Fitting an antibody to a DUF427 protein

The surface this antibody covers on the DUF427 domain-containing protein from Arthrobacter combines loops and strands. It presents two tryptophans, a threonine-rich stretch and a short polar turn bearing a glutamate. All structures and effects described here come from computation, and none has been measured in an experiment.

Target: MPKAVWNNQVIAESATTVLVEGNHYFPKDSVKEEFFRPSPTQTTCPWKGQAHYVTLEADGKQSVDAGWFYPQPKDAAQNIKDHYAFWRDVVVTD

Starting antibody: VH: EVQLVESGGVVVQPGGSLRLSCAASGFTIDDKYISWVRQAPGKGLEWVSLIYVQVGFTYYADSVKGRFTISRDNSKNSLYLQMSSLRAEDTALYYCASNTQYGQPPPSYGFRVWGKGTTVTVSS VL: DIQMTQSPSSLSASVGDRVTITCQASQVIFIGVNWYQQKPGKAPKLLIYDINNLHTGVPSRFSGSGSGTDFTFTISSLQPEDIATYYCQQNYGAEYTFGPGTKVDIK

Modelled complex:
Amino acid sequence: MPKAVWNNQVIAESATTVLVEGNHYFPKDSVKEEFFRPSPTQTTCPWKGQAHYVTLEADGKQSVDAGWFYPQPKDAAQNIKDHYAFWRDVVVTD
Amino acid sequence: EVQLVESGGVVVQPGGSLRLSCAASGFTIDDKYISWVRQAPGKGLEWVSLIYVQVGFTYYADSVKGRFTISRDNSKNSLYLQMSSLRAEDTALYYCASNTQYGQPPPSYGFRVWGKGTTVTVSS
Amino acid sequence: DIQMTQSPSSLSASVGDRVTITCQASQVIFIGVNWYQQKPGKAPKLLIYDINNLHTGVPSRFSGSGSGTDFTFTISSLQPEDIATYYCQQNYGAEYTFGPGTKVDIK
């Protein structure tokens, strides 16, 4: 079962992740949003749309822009709408 | 080992057509971005086009839009670049290049694998 | 699309010198600036990805930094094998674009 671990805590776990570009996209209801802080960072993918980012924070630690999601994906990426993917010091395992 | 091999570069007349191939070995291209990048003699690198193979998404630089088409070879771990209405300024060494990393947003990808290139010369 | 410029177009330095190359984007970029080395007759090699991350197997004398529109590539101690042309490249926008390159030679 795919899971994401940060700061020695499971921050997302789901059997129903969507795998796109080798990234597990976790359903919103499977992530622990209490760790999320807003970020002004946005990037554009020509076929997925505008990515928004979140910073992870807990116990005085931060991982800047360590998660991303597509709130308004383009047609070919509707399957990852409101799903979260993680990188940097987040460990994602199957 | 991970490898990309380009082929099909020849001398062709202006206005002509040509198809380049890019064959991958040691990895599957299905979940990769594959780009064509060209380099005119004595000049810098110019990105030409890309495909994200899994969904068939393609995108082209303005300089080649409407003249070049990138596509997948249905029976092979390979891609084509179909070039038409060729001009002298399309003369270049053509590379194919790919990311191979996972677990990152796509803008953070670099071109990690490059072929040796295939030379296209457009000359009368 | 996003245009990338580089300075200087060429430079000569001595072995052991610190070398700095700058790249400017035509608009703000938050992630997705990469740096490549190309030696004569060879394909480019990725050195730095996403502004400041060292690609696997690349010597630690190479580094990247920057934010906004201004990005910097540094060789902390130039070695003879670093003679090459260096390119910045962005894949933040819809079209990926390279800078024009900086040729680095040894005096």

The prefixes H: and L: mark the antibody's heavy and light chains, and residues without a prefix belong to the target. Numbering runs sequentially along each chain. At the outset, the first two heavy-chain loops gather around E21 and W47, the third reaches N23 and W87, and the light chain lies along T41 to T43. Each step is made on the best design so far and compared with it.

The first step is H:D31G+H:Y52R+L:D50N. H:D31 has no steady target contact, H:Y52 lies against E21 and W47, and L:D50 touches W87 and forms a salt bridge with R88. The combination is predicted to destabilize the complex greatly and is dropped. No reliable binding arrangement emerges. Losing an aromatic ring and a charge pair could both matter, but their effects cannot be separated.

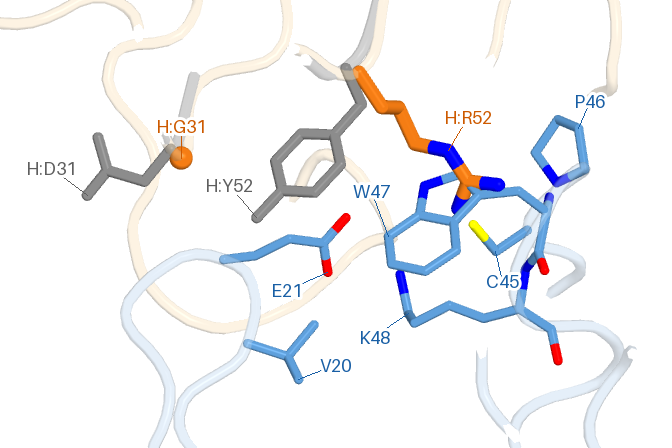
H:Y52R and H:D31G on the earlier design's pose near E21, P46 and W47, with old side chains gray, new ones orange and target residues blue. Only one of the repeated predictions is pictured each time, with dashes for its possible hydrogen bonds; some don't hold up in repeat predictions, and the text doesn't count them.

H:F57L replaces a ring that rests on P46 and W47. This variant comes out behind in the prediction, again without a dependable placement on the target. Leucine is also hydrophobic, so the broad, flat face of phenylalanine is probably what suits these two rings.

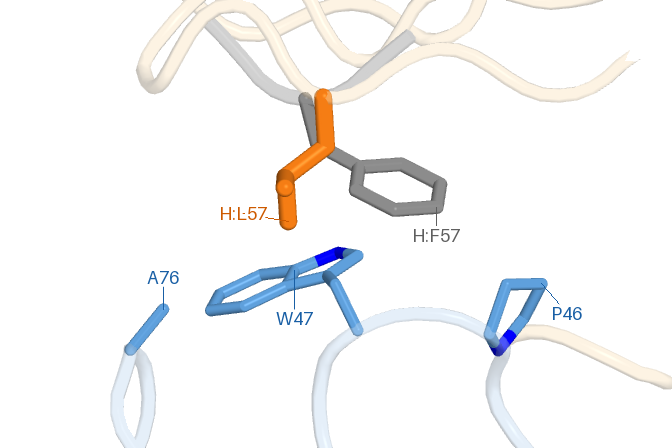
H:F57L near P46, W47 and A76.

L:F30I changes a residue that touches T41. The predicted stability is about the same, and phenylalanine stays. Isoleucine meets T41 too, suggesting that this contact alone does not require a ring.

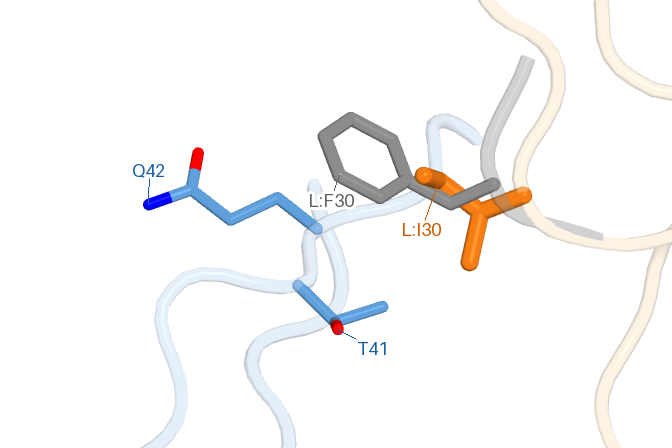
L:F30I beside T41 and Q42.

In H:P106K+H:Y109R, the proline contacts E21, while the tyrosine only grazes E21 and N23. The pair comes out level in the prediction and is not kept. The antibody shifts, with H:K106 hydrogen-bonding to N23 and touching W87, and H:R109 finding no steady partner. H:G103 and H:Q104 lose their backbone bonds to N23, so gains and losses may cancel.

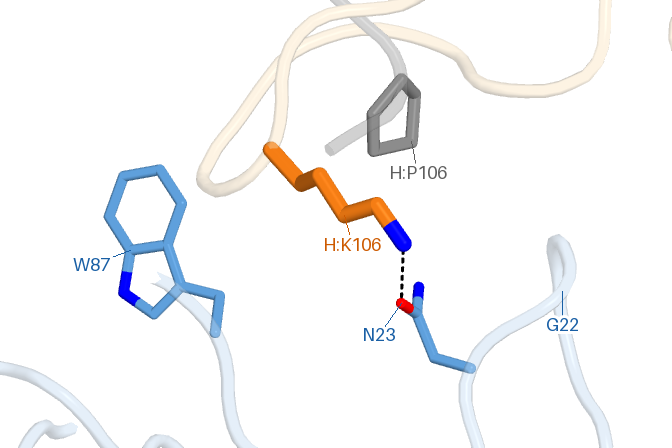
H:P106K near G22, N23 and W87, with the old binder laid onto the new pose.

H:Y109F+L:Y92G alters that same peripheral tyrosine along with L:Y92, which lies on T43 and hydrogen-bonds to the Q42 backbone. The pair is predicted to stabilize the complex and becomes the best design so far. H:F109 has no steady contact, L:G92 just brushes T44, and L:F30 now reaches Q42, while the L:D50 salt bridge disappears. The contacts do not readily explain the gain, though removing a bulky side chain may let the light chain settle more comfortably.

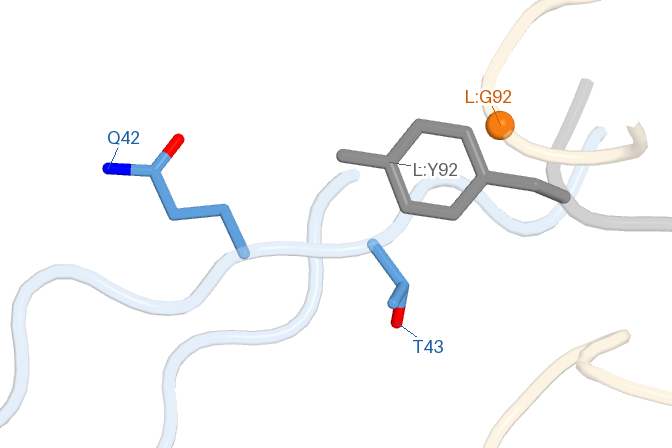
L:Y92G beside Q42 and T43.

L:G32D adds a charge at a position with no steady target contact. Predicted stability hardly changes, so glycine remains. The aspartate also finds no partner. The antibody moves, and L:F30 trades P40 and Q42 for T43 and Y53, apparently an even exchange.

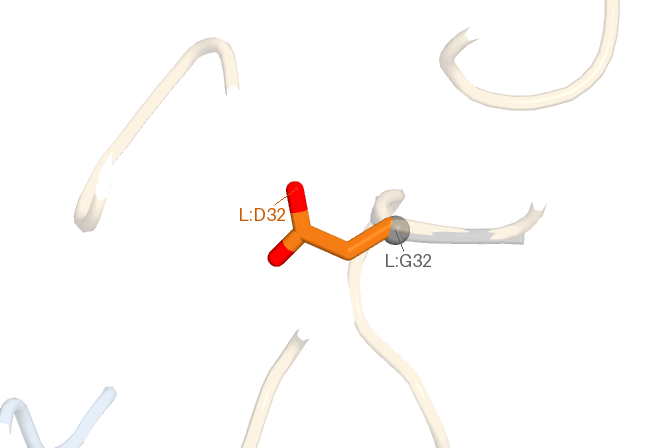
L:G32D with the old binder laid onto the new pose and no target residue close enough to draw.

Next comes H:Y52F+L:F30P. The tyrosine contacts E21 and W47, and the phenylalanine spans P40, T41 and Q42. These replacements are predicted to destabilize the complex and are discarded. H:F52 keeps both partners, whereas L:P30 only skims T41 to T43. Lost packing at L:30 is the likelier cause, although the missing H:52 hydroxyl may contribute.

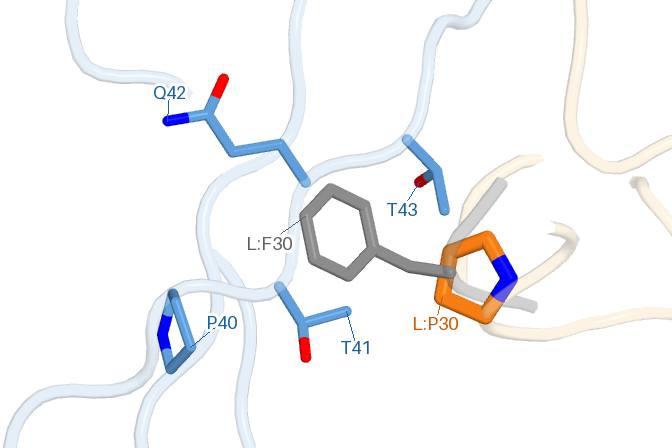
L:F30P along P40, T41, Q42 and T43.

In H:Y33F+H:Q104F, the tyrosine both packs against and hydrogen-bonds to E21 and W47. The glutamine touches W87 and bonds to N23 through its backbone. The variant falls behind in the prediction. H:F33 preserves the packing but, lacking a hydroxyl, loses both hydrogen bonds, a plausible cost beside a charged glutamate. H:F104 keeps its backbone bond but leaves W87, and H:P105 loses Y53, so either replacement could be responsible.

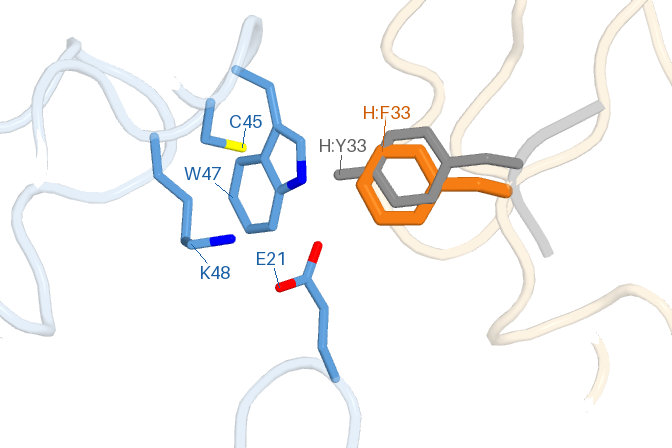
H:Y33F among E21, C45, W47 and K48.

H:Y102R+H:G103K changes a tyrosine that now scarcely touches E21 and a glycine that shares a backbone hydrogen bond with it. This pair comes out ahead in the prediction and is carried forward. H:R102 has no steady contact, and H:K103 only brushes G22, N23, W87 and V92. Direct contacts do not account for the gain. Added positive charge near acidic target residues, or a change in loop shape, might help.

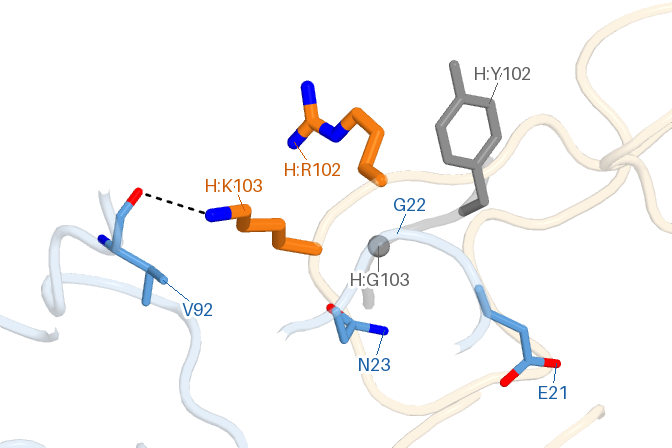
H:G103K and H:Y102R near E21, G22, N23 and V92.

H:Y59L+H:P106V+L:G92L involves a tyrosine on P46, a proline on E21 and a glycine whose backbone now bonds to that of T44. The set is predicted to destabilize the complex and is not retained. Neither leucine makes steady contact, and H:V106 barely reaches T43. H:P107 also leaves C45, and L:F30 leaves P40 and Q42. The losses are too widespread to assign to one replacement.

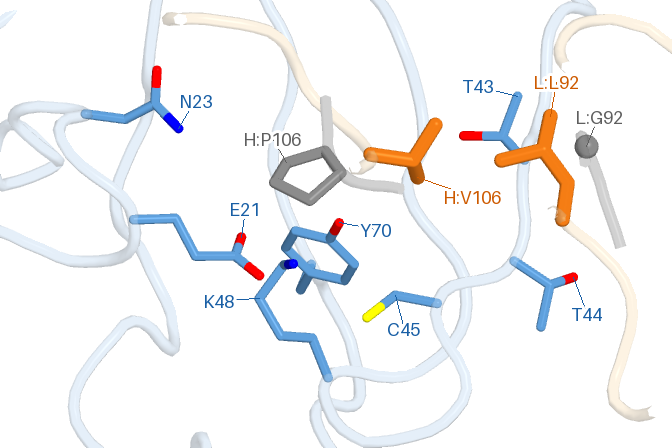
H:P106V and L:G92L near E21, N23, T43, T44 and C45.

H:P105S+L:G92Y replaces a proline nestled against Y53, W68 and W87, and restores tyrosine in place of the glycine bonded to T44. The design comes out far behind in the prediction. H:S105 touches W87 and makes a backbone bond to N23, while H:P106 takes up W68 and W87. L:Y92 regains Q42 and T43, but the T44 bond is gone and L:F30 loses Q42. Bulk at L:92 may interfere with this stretch, though the serine could share the blame.

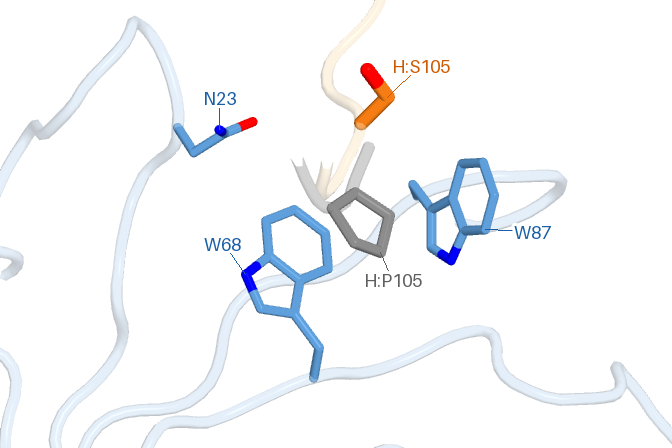
H:P105S near N23, W68 and W87, with the old binder laid onto the new pose.

H:Q104R+H:P105T+H:P106H rewrites three neighbors that contact N23 and W87, the Y53–W68–W87 cluster, and E21, respectively. The result is roughly a tie in the prediction and is set aside. H:R104 hydrogen-bonds to the target's H24, touches V92 and forms a salt bridge with D94. H:T105 meets N23 and W87, and H:H106 takes over the aromatic cluster. The loop seems able to cover this cluster from either position, and the extra salt bridge brings no net advantage.

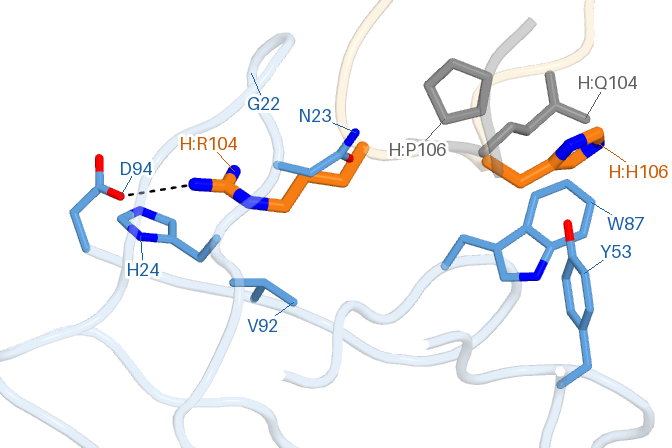
H:P106H and H:Q104R near N23, H24, Y53, W87, V92 and D94, with the old binder laid onto the new pose.

H:P105Q+L:F30Y+L:Y96W changes the proline on the aromatic cluster, the phenylalanine along P40 to Q42, and a tyrosine with no steady contact. Together they are predicted to stabilize the complex, and all three are adopted. H:Q105 touches W87 and bonds to N23 through its backbone. L:Y30 keeps its packing and adds a hydrogen bond to the P40 backbone, while the larger L:W96 reaches P46. As the antibody shifts, H:Y33 and H:L50 also meet P46, and H:Y52 hydrogen-bonds to E21. Better enclosure of P46 and the new polar bonds probably contribute, but no replacement is tested alone.

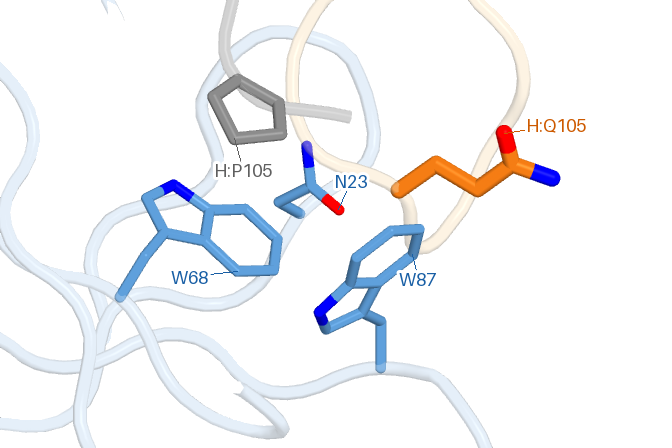
H:P105Q near N23, W68 and W87, with the old binder laid onto the new pose.

In H:V55A+H:F109R+L:Y30W, the valine touches W47, the phenylalanine now lies on C45 and P46, and the tyrosine holds its bond to P40. The variant comes out behind in the prediction. H:A55 and H:R109 have no steady contacts, and L:W30 keeps the packing without the hydrogen bond. Arginine at H:109 accompanied a neutral result earlier, when the ring there was barely engaged. Here it removes nonpolar packing, one of several plausible costs.

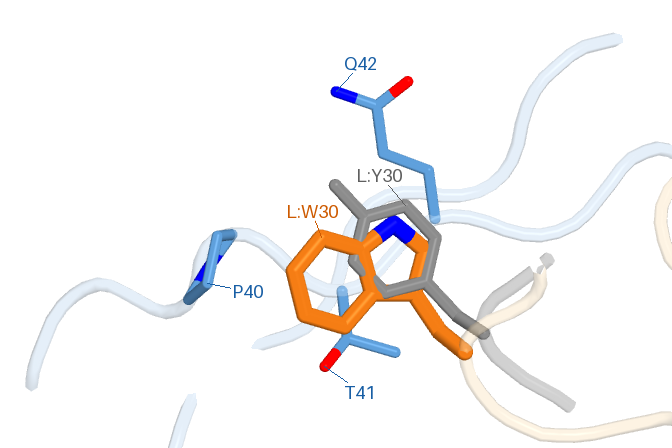
L:Y30W along P40, T41 and Q42.

H:Y33G+L:G92L removes a tyrosine that bonds to E21 and W47 and packs against P46 and W47, and enlarges the glycine bonded to T44. The pair is predicted to destabilize the complex severely and is dropped. H:G33 makes no steady contact, L:L92 touches T43 without the T44 bond, and the shifted antibody loses the bond from H:Y52 to E21. A gap at H:33 and crowding at L:92 would both fit the earlier steps.

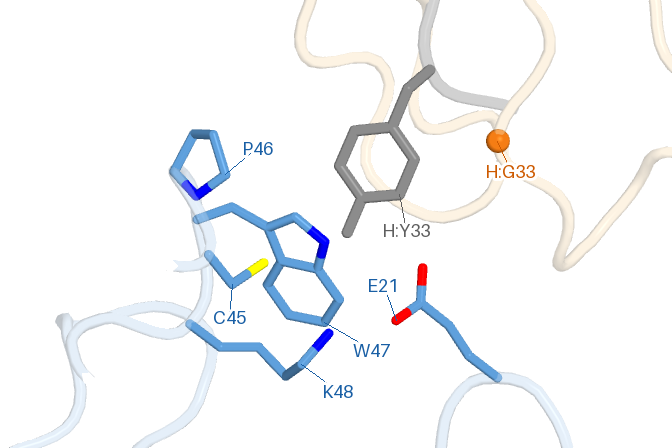
H:Y33G among E21, C45, P46, W47 and K48.

H:Q104L+H:P107V replaces a glutamine that contacts N23 and V92 and a proline on C45. Predicted stability is essentially unchanged, and neither is kept. H:L104 retains both partners and adds W87, while H:V107 meets T43 instead of C45. The N23 bond survives, presumably because it uses the backbone. Packing around E21, P46 and W47 is redistributed without evident benefit.

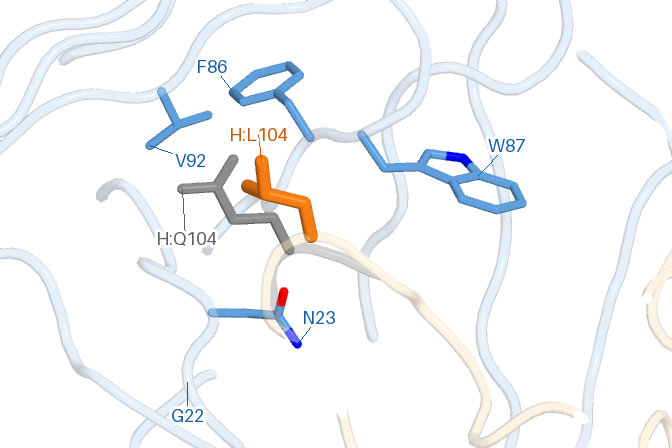
H:Q104L near G22, N23, W87 and V92.

L:N91T changes an asparagine that only grazes T44. It comes out ahead in the prediction and is kept. Threonine touches T44 just as lightly, and H:Y33 exchanges packing on P46 for E21. The contacts offer little explanation, though the branched side chain may help shape the loop beside L:G92.

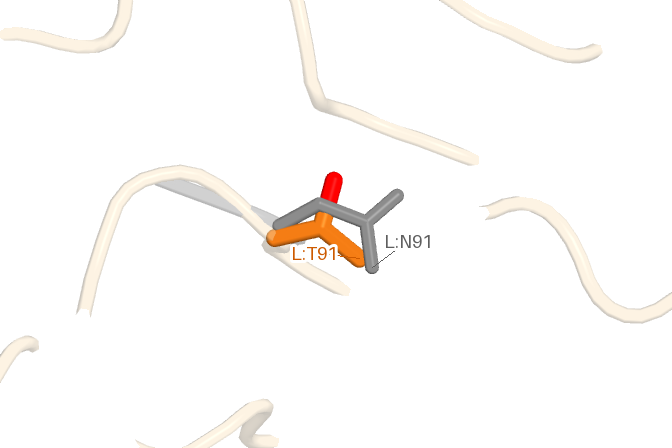
L:N91T, with no target residue close enough to draw.

The best design overall carries H:Y102R+H:G103K+H:P105Q+H:Y109F and L:F30Y+L:N91T+L:Y92G+L:Y96W. It comes out far ahead of the starting antibody in the prediction, and its interface is modelled with confidence.

Final antibody: VH: EVQLVESGGVVVQPGGSLRLSCAASGFTIDDKYISWVRQAPGKGLEWVSLIYVQVGFTYYADSVKGRFTISRDNSKNSLYLQMSSLRAEDTALYYCASNTQRKQQPPSFGFRVWGKGTTVTVSS VL: DIQMTQSPSSLSASVGDRVTITCQASQVIYIGVNWYQQKPGKAPKLLIYDINNLHTGVPSRFSGSGSGTDFTFTISSLQPEDIATYYCQQTGGAEWTFGPGTKVDIK

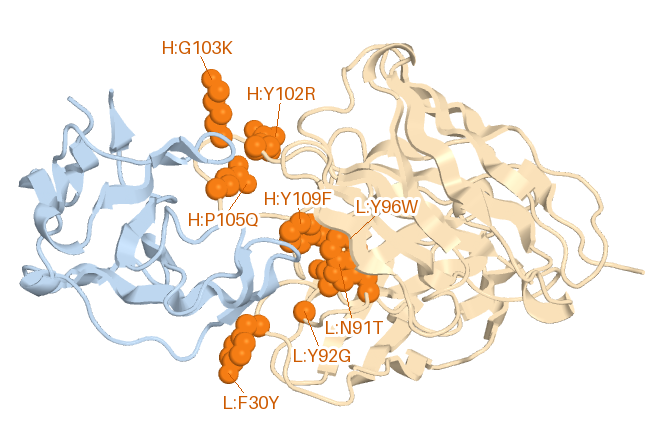
The final complex, with the target pale blue, the binder pale orange and side chains that differ from the start shown as orange spheres.

The predictions favor a binder that surrounds P46 and W47 with aromatic and other nonpolar side chains. H:F57 has the most direct support, and H:L50, H:V55, H:F109 and L:W96 complete the enclosure. Tyrosines suit H:33 and H:52, where their rings meet W47 and their hydroxyls can bond to E21.

Along P40 to T44, the favored arrangement is a tyrosine at L:30 that both packs and hydrogen-bonds, threonine at L:91, and glycine at L:92 bonding through its backbone to T44. The third heavy-chain loop offers backbone bonds to N23 and covers Y53, W68 and W87 with a ring, finally that of H:P106. Its side chains tolerate more variety, and the basic pair at H:102 and H:103 is favored for uncertain reasons.

The predictions argue against leucine at H:57 and, from combined replacements only, against bulk at L:92, proline at L:30, loss of the H:33 tyrosine, and arginine in place of the rings that enclose P46 and W47.